Biochemist: The starting design is a nanobody: QVQLVESGGGLVQAGGSLRLSCAASGSTVRFIIMGWYRQAPGKQRELVAAIFGDGITNYADSVKGRFTISRGNAKNTVYLQMNSLSVEDTAVYYCAAWALSTDEDTGVLVLRSYWGQGTQVTVSS

Its target is a DUF59 domain-containing protein from a Deltaproteobacteria bacterium: MHTWPGPQVRDESAPPPAPPAPAGTTIAFRGGTVSEAQVVGAIRDCYDPEIPLNIYDLGLIYAIDIDESAIDVKMTLTSQGCPSARTIPEDVRRKIAALGHPNVRVDVVWDPPWHPSRISPDGKQKLGLV

A model of the two together, with the target as the first chain:
């Protein structure tokens, strides 16, 4: 018996899917009114001031956990000595909080250290690496 | 040793134009991003424009429609055409470039940045 999935009609009223995640990034949705795509979109507006690629595509985000009570982001930076090391996590927190969720927590970790292999598929394409 | 060298800055009247150039001296490095940043007195350095390896460009909102970034044929030169200049464009402009390179101590691929010394652009009213 040969069974084919029928053509899938995409519901145009549904939010667009989130872009493909960088290798090793986990995104978990457990509830609430703020979607994965909204959170990723907000993070894609955040930049290291000395690298002209947004921090999501650069691969600085290690984890995003979304539920009714909180949005938790785990991230790193490309260097511990960067003068902007404190401003980037606060920019992330503010832009996600602006989506209407009052409890946003951003945790900066240094292990594992960032590596260029974490650049997202979209980032790699933009950089001409694929 | 890679050195980025900017040129083309100077004094210009409001409404005028300037073209900035930046070249990597002695370089065989393939840059995956090249761009321009600027720093006005009393302000933090900000991105003006970037051009990526696939040819896509990105601009600060304040310069869209007035500034154009492009790369030279040899891919180690970047230009910034600045039109309709205003006093708010007065700043030191820095060329920047990024490459993936192998760290000679670890053998691991890293993202390395290169920065020029800057060129002054002054727009008079």
């Amino acid at each position: 018996m040969h069974t084919w999935p029928g053509p899938q009609v995409r519901d145009e009223s549904a939010p667009p899917p989130a872009p493909p995640a960088p290798a090793g990034t986990t995104i978990a949705f457990r509830g609430g009114t703020v979607s994965e795509a909204q959170v990723v979109g907000a993070i894609r507006d955040c930049y290291d001031p000395e690298i002209p690629l947004n921090i999501y595509d650069l691969g600085l985000i290690y984890a995003i956990d979304i539920d009714e009570s909180a949005i938790d982001v785990k991230m790193t930076l490309t260097s511990q000595g960067c003068p902007s090391a404190r401003t980037i996590p606060e920019d992330v927190r503010r832009k996600i909080a602006a989506l209407g969720h009052p409890n946003v927590r951003v945790d900066v970790v240094w292990d594992p250290p960032w590596h260029p292999s974490r650049i997202s598929p979209d980032g790699k394409q933009k950089l001409g690496l694929v | 040793q890679v050195q980025l060298v900017e040129s083309g800055g100077g004094l210009v009247q409001a409404g005028g134009s300037l073209r900035l150039s930046c070249a990597a001296s002695g370089s065989t490095v393939r840059f995956i991003i090249m761009g321009w940043y600027r720093q006005a007195p009393g302000k933090q350095r900000e991105l003006v424009a970037a051009i990526f390896g696939d040819g896509i460009t990105n601009y600060a909102d304040s310069v869209k429609g007035r500034f154009t970034i492009s790369r030279g044929n040899a891919k180690n030169t970047v230009y910034l055409q600045m039109n309709s200049l205003s006093v708010e464009d007065t700043a030191v402009y820095y060329c920047a470039a990024w490459a993936l390179s192998t760290d000679e101590d670890t053998g691991v691929l890293v993202l390395r940045s290169y920065w020029g010394q800057g060129t002054q652009v002054t727009v008079s009213s």

How does it sit?

Structural biologist: Numbering each chain sequentially, without an antibody scheme, the binder's Ile33, Phe52, Trp98 and several framework residues surround the target's Glu50–Pro52 loop. CDR1 and CDR2 meet helical target residues Lys126 and Leu127, while CDR3 lies along target Trp114–Pro116. All structures and binding outcomes here are predictions, with no measurements behind them.

Biochemist: Binder Leu100 rests against target Pro116 and Leu129, and binder Leu111 against target Trp114. What's the binding outcome of L100Y with L111I?

Structural biologist: A large predicted reduction, so the start remains our template, the best design so far. No reliable pose emerges. Tyrosine may be too bulky at 100, but this step doesn't separate the swaps.

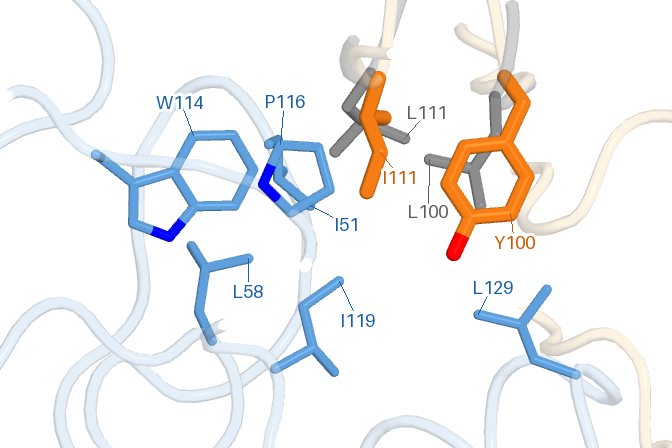
L100Y and L111I near target Trp114, Pro116 and Leu129, with old side chains gray, new ones orange and target residues blue. Only one of the repeated predictions is pictured each time, with dashes for its possible hydrogen bonds; only those that persist from model to model count as bonds in the text.

Biochemist: Binder Arg30 hydrogen-bonds to the backbone of target Gly128, and binder Trp98 covers target Ile51 and Pro52. Could R30H with W98Y weaken the interaction?

Structural biologist: Yes, a sharp weakening is predicted, and the binder's placement becomes uncertain. Histidine may fall short of that backbone, or tyrosine may cover too little of the loop.

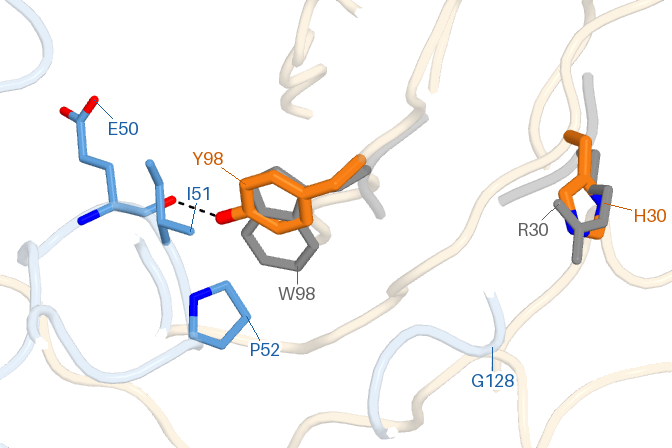
R30H and W98Y with target Ile51, Pro52 and Gly128.

Biochemist: Binder Leu100 contacts target Pro116 and Leu129, while binder Val110 grazes that proline. Does L100I with V110Q reduce binding?

Structural biologist: No, predicted binding increases, and this becomes the template. Binder Ile100 keeps both partners, Gln110 brushes target Trp114, and binder Leu111 gains target Ile51. Isoleucine's branching may fit the nonpolar patch better, though both swaps could contribute.

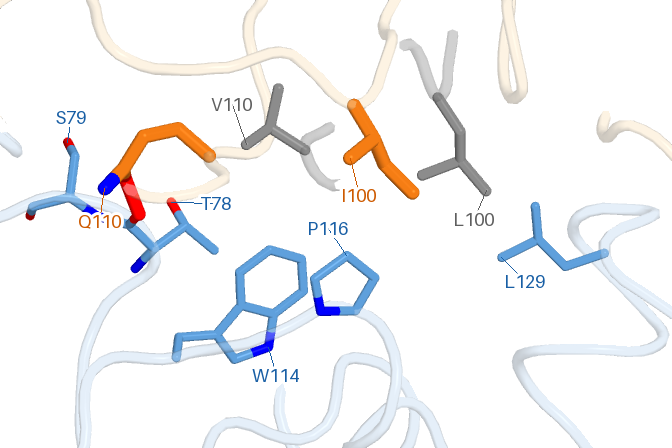
L100I and V110Q with target Trp114, Pro116 and Leu129.

Biochemist: Binder Trp98 now hydrogen-bonds to the target's Glu50 backbone, besides covering its Ile51 and Pro52. What's the outcome of W98K?

Structural biologist: A large reduction in computed binding, without a dependable pose. A flexible, charged lysine probably cannot replace a broad ring on this nonpolar surface, even with a glutamate nearby.

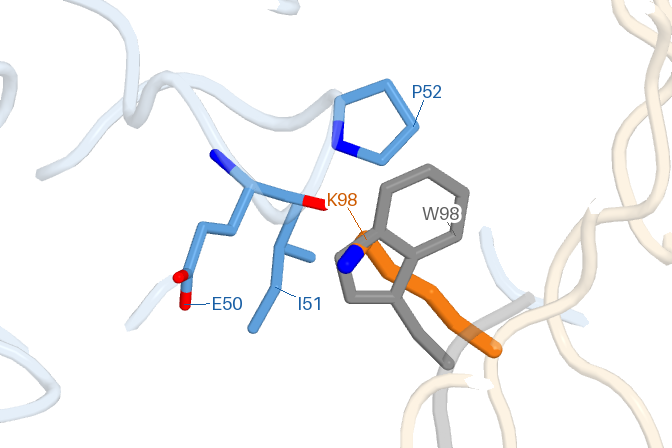
W98K with target Glu50, Ile51 and Pro52.

Biochemist: Binder Asn58 skims target Pro52 and Lys126, and binder Leu111 meets target Ile51, Leu58 and Trp114. Could N58K with L111I weaken the interaction?

Structural biologist: Unlikely; it is predicted to strengthen, so both swaps enter the template. Binder Lys58 hydrogen-bonds to target Tyr47, plausibly through its longer reach, while binder Ile111 keeps only target Trp114.

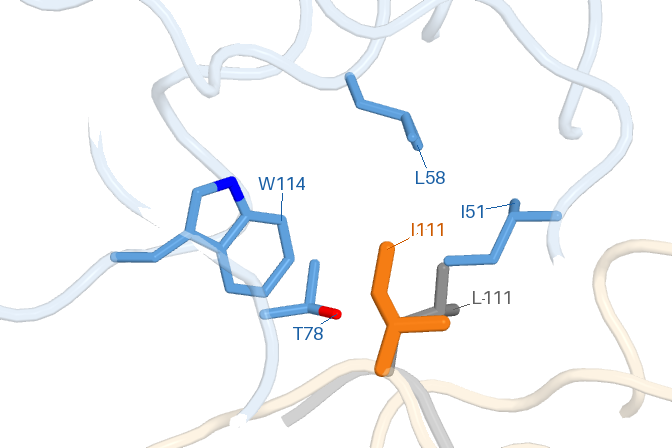
L111I with target Ile51, Leu58 and Trp114.

Biochemist: With binder Ile111 on target Trp114, does the reversal I111L reduce binding?

Structural biologist: Yes, modelled binding falls, so isoleucine stays. Leucine regains target Ile51 and Leu58, and binder Tyr37 picks up target Glu50, so the contacts don't explain the loss.

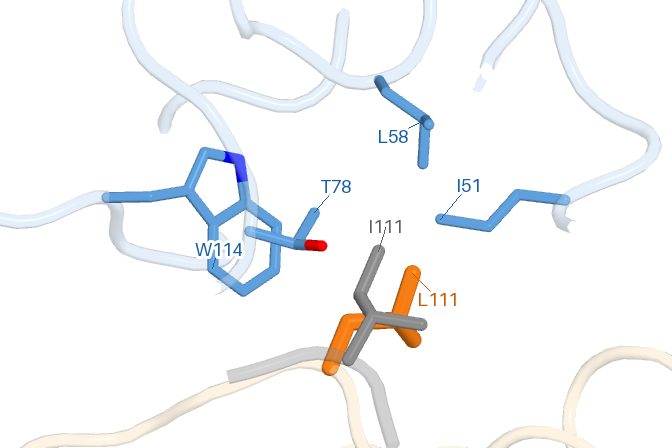
I111L with target Ile51, Leu58 and Trp114.

Biochemist: Binder Ile32 and Ile33 both touch target Leu127, and the latter also meets target Pro52. What's the outcome of I32V with I33Y?

Structural biologist: A large predicted reduction, with no trustworthy placement. Tyrosine may crowd the space between loop and helix, or valine may give up useful packing.

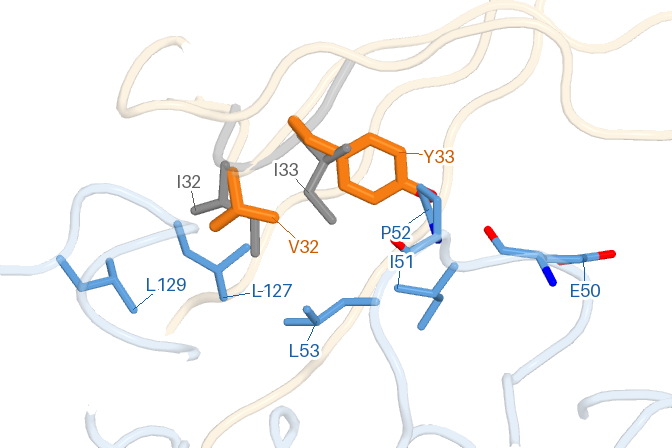
I32V and I33Y overlaid on the template's pose, with target Pro52 and Leu127.

Biochemist: Binder Ile56 makes no consistent contact with the target. Could I56S weaken the interaction?

Structural biologist: Unlikely; it is expected to strengthen greatly, and the template takes this swap. Serine only grazes target Lys126, which hardly explains the gain. Perhaps a small polar residue suits this edge better than a hydrophobic one.

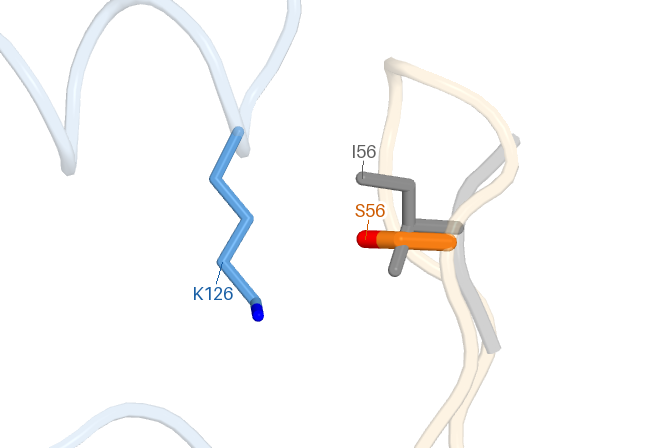
I56S with target Lys126.

Biochemist: Binder Ile32 leans on target Leu127, and binder Phe52 on target Pro52, Leu53 and Lys126. Does I32F with F52Y reduce binding?

Structural biologist: Yes, predicted binding drops. Binder Phe32 keeps its partner, while Tyr52 gains a hydrogen bond to the target's Pro52 backbone but loses target Leu53. Binder Ile100 also loses target Leu129. The new bond apparently doesn't repay the lost packing.

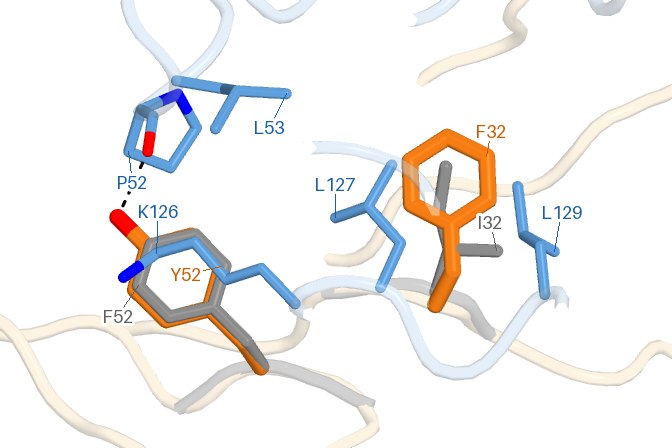
I32F and F52Y with target Pro52, Leu53, Lys126 and Leu127.

Biochemist: Binder Phe52 has those same three partners, and binder Leu109 lies against target His115 and Pro116. What's the outcome of F52I with L109Y?

Structural biologist: A large computed reduction. Binder Tyr109 adds target Trp114, but binder Ile52 touches only target Lys126 and Leu127. Losing the ring's hold on the loop is a plausible cause, though tyrosine may share the blame.

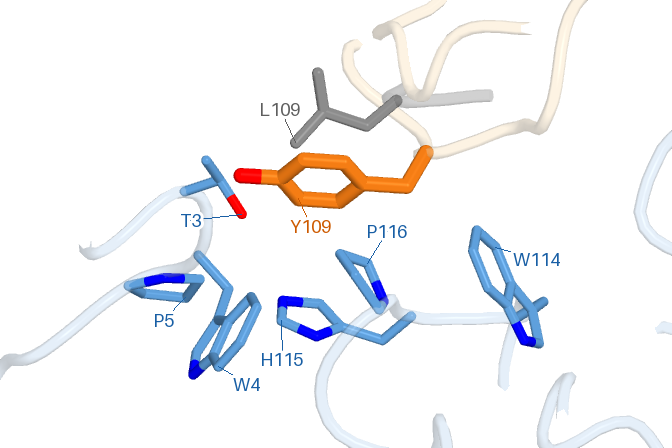
L109Y with target Trp114, His115 and Pro116.

Biochemist: Binder Ile33 spans target Pro52 and Leu127, and binder Lys58 bonds to target Tyr47. Could I33F with K58Q weaken the interaction?

Structural biologist: Yes, the prediction is much weaker binding. Phenylalanine trades target Leu127 for Ile51, and glutamine loses the hydrogen bond, merely skimming target Pro52 and Lys126. Either loss could matter, despite a new bond from binder Tyr37 to the target's Glu50 backbone.

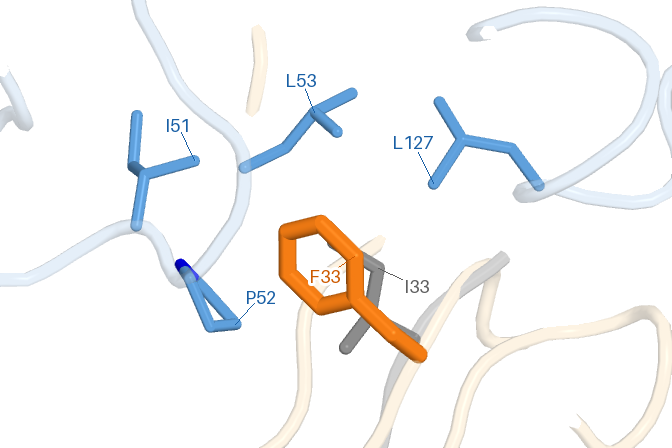
I33F with target Ile51, Pro52 and Leu127.

Biochemist: Binder Phe52 sits against target Pro52, Leu53 and Lys126, while binder Gln110 brushes target Trp114. Does F52W with Q110N reduce binding?

Structural biologist: Yes, modelled binding falls steeply, leaving no clear pose. Tryptophan may be too large for the phenylalanine's niche, but its effect isn't isolated.

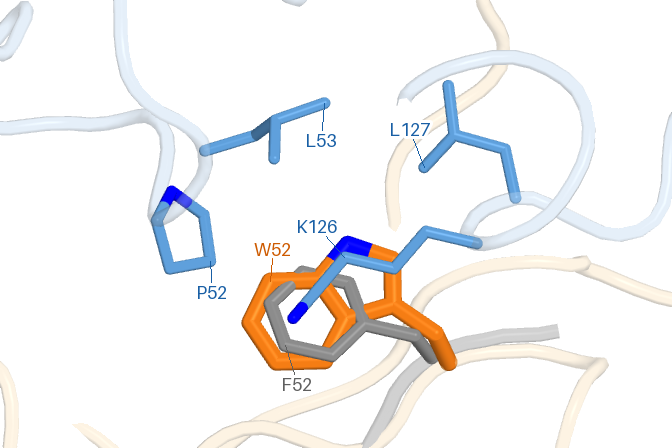
F52W overlaid on the template's pose, with target Pro52, Leu53 and Lys126.

Biochemist: Binder Ile33 contacts target Pro52 and Leu127, and binder Ile111 contacts target Trp114. What's the outcome of I33T with I111V?

Structural biologist: A large predicted reduction, and the docking is uncertain. Both swaps trim nonpolar surface, and threonine brings a hydroxyl into a greasy spot, so poorer packing seems likely.

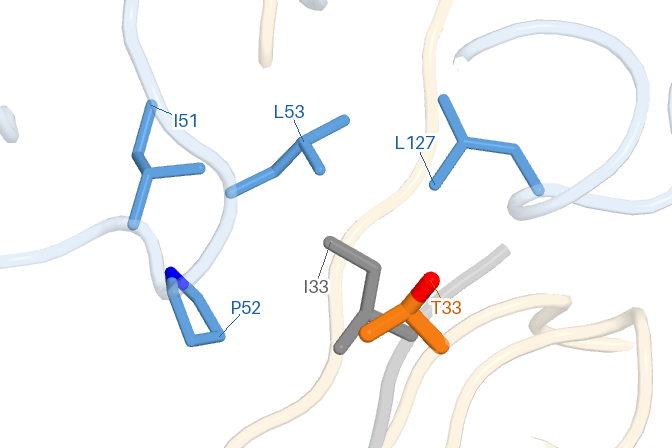
I33T overlaid on the template's pose, with target Pro52 and Leu127.

Biochemist: Binder Phe52 and Trp98 both press on the target loop around its Pro52. Could F52T with W98M weaken the interaction?

Structural biologist: Yes, a severe weakening is expected. There is no reliable pose to inspect, but removing both rings probably strips away much of the loop's cover.

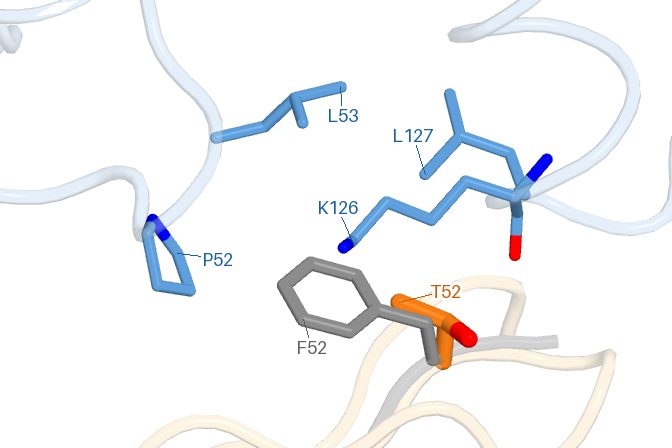
F52T overlaid on the template's pose, with target Pro52, Leu53 and Lys126.

Biochemist: Binder Ile111 still rests on target Trp114. Now that the template carries Ser56, does I111L reduce binding?

Structural biologist: No, predicted binding holds, and the template is unchanged. Leucine again adds target Ile51 and Leu58 without benefit. Isoleucine's earlier advantage therefore looks uncertain or dependent on context.

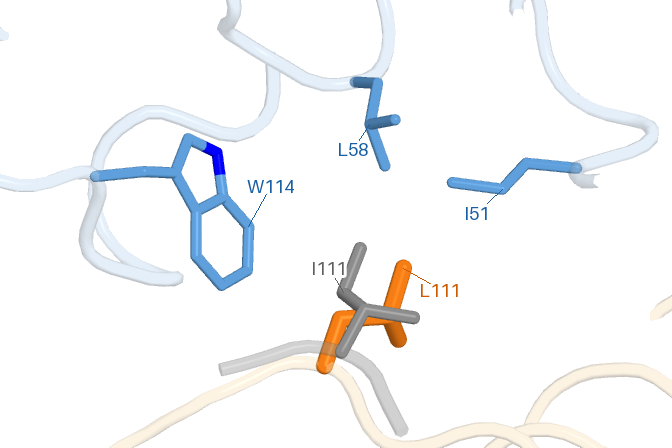
I111L with target Ile51, Leu58 and Trp114.

Biochemist: Binder Gln110 only just reaches target Trp114. What's the outcome of Q110V?

Structural biologist: No meaningful shift is predicted, so glutamine stays. Valine makes the same faint contact. That suggests L100I supplied the gain in the step that introduced glutamine, although the background has since changed.

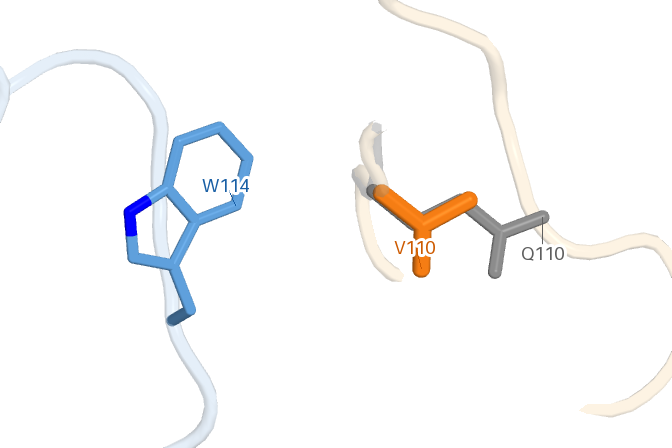
Q110V with target Trp114.

Biochemist: Which design comes out best overall?

Structural biologist: The template carrying I56S, N58K, L100I, V110Q and L111I. It is predicted to bind far better than the start, with a confidently modelled interface: QVQLVESGGGLVQAGGSLRLSCAASGSTVRFIIMGWYRQAPGKQRELVAAIFGDGSTKYADSVKGRFTISRGNAKNTVYLQMNSLSVEDTAVYYCAAWAISTDEDTGVLQIRSYWGQGTQVTVSS

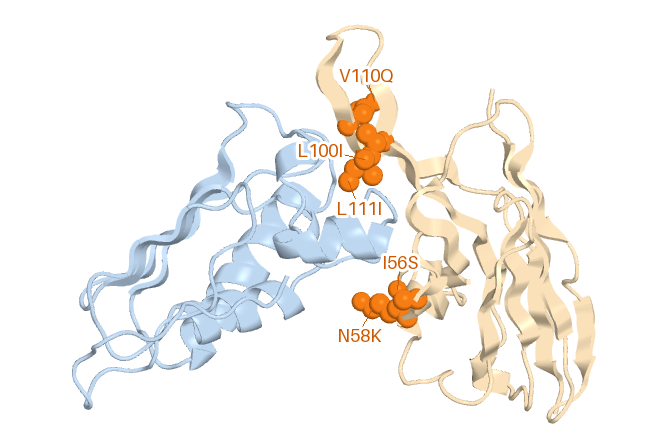
The final complex, with the target pale blue, the binder pale orange and side chains that differ from the start as orange spheres.

Biochemist: So what does this target want from a binder?

Structural biologist: The predictions favor a closely fitted nonpolar cradle around target Ile51 and Pro52. On the binder, that means tryptophan at 98, phenylalanine at 52 and isoleucine at 33, with Ile32 alongside on target Leu127. Branched aliphatic residues at binder positions 100, 109 and 111 suit the target's Trp114–Pro116 stretch.

Polar contacts complete the site. Binder Arg45 forms a salt bridge with target Glu50, binder Lys58 reaches target Tyr47, and the backbones of binder Gly53 and Asp54 bond to that of target Lys126. Serine is strongly favored over isoleucine at binder position 56, while 110 accepts glutamine or valine.

The predictions argue against lysine at binder position 98. Less certainly, because those swaps come in pairs, they also disfavor other smaller residues there, resizing 33 or 52, and tyrosine at 100. Extra contacts alone do not assure better predicted binding.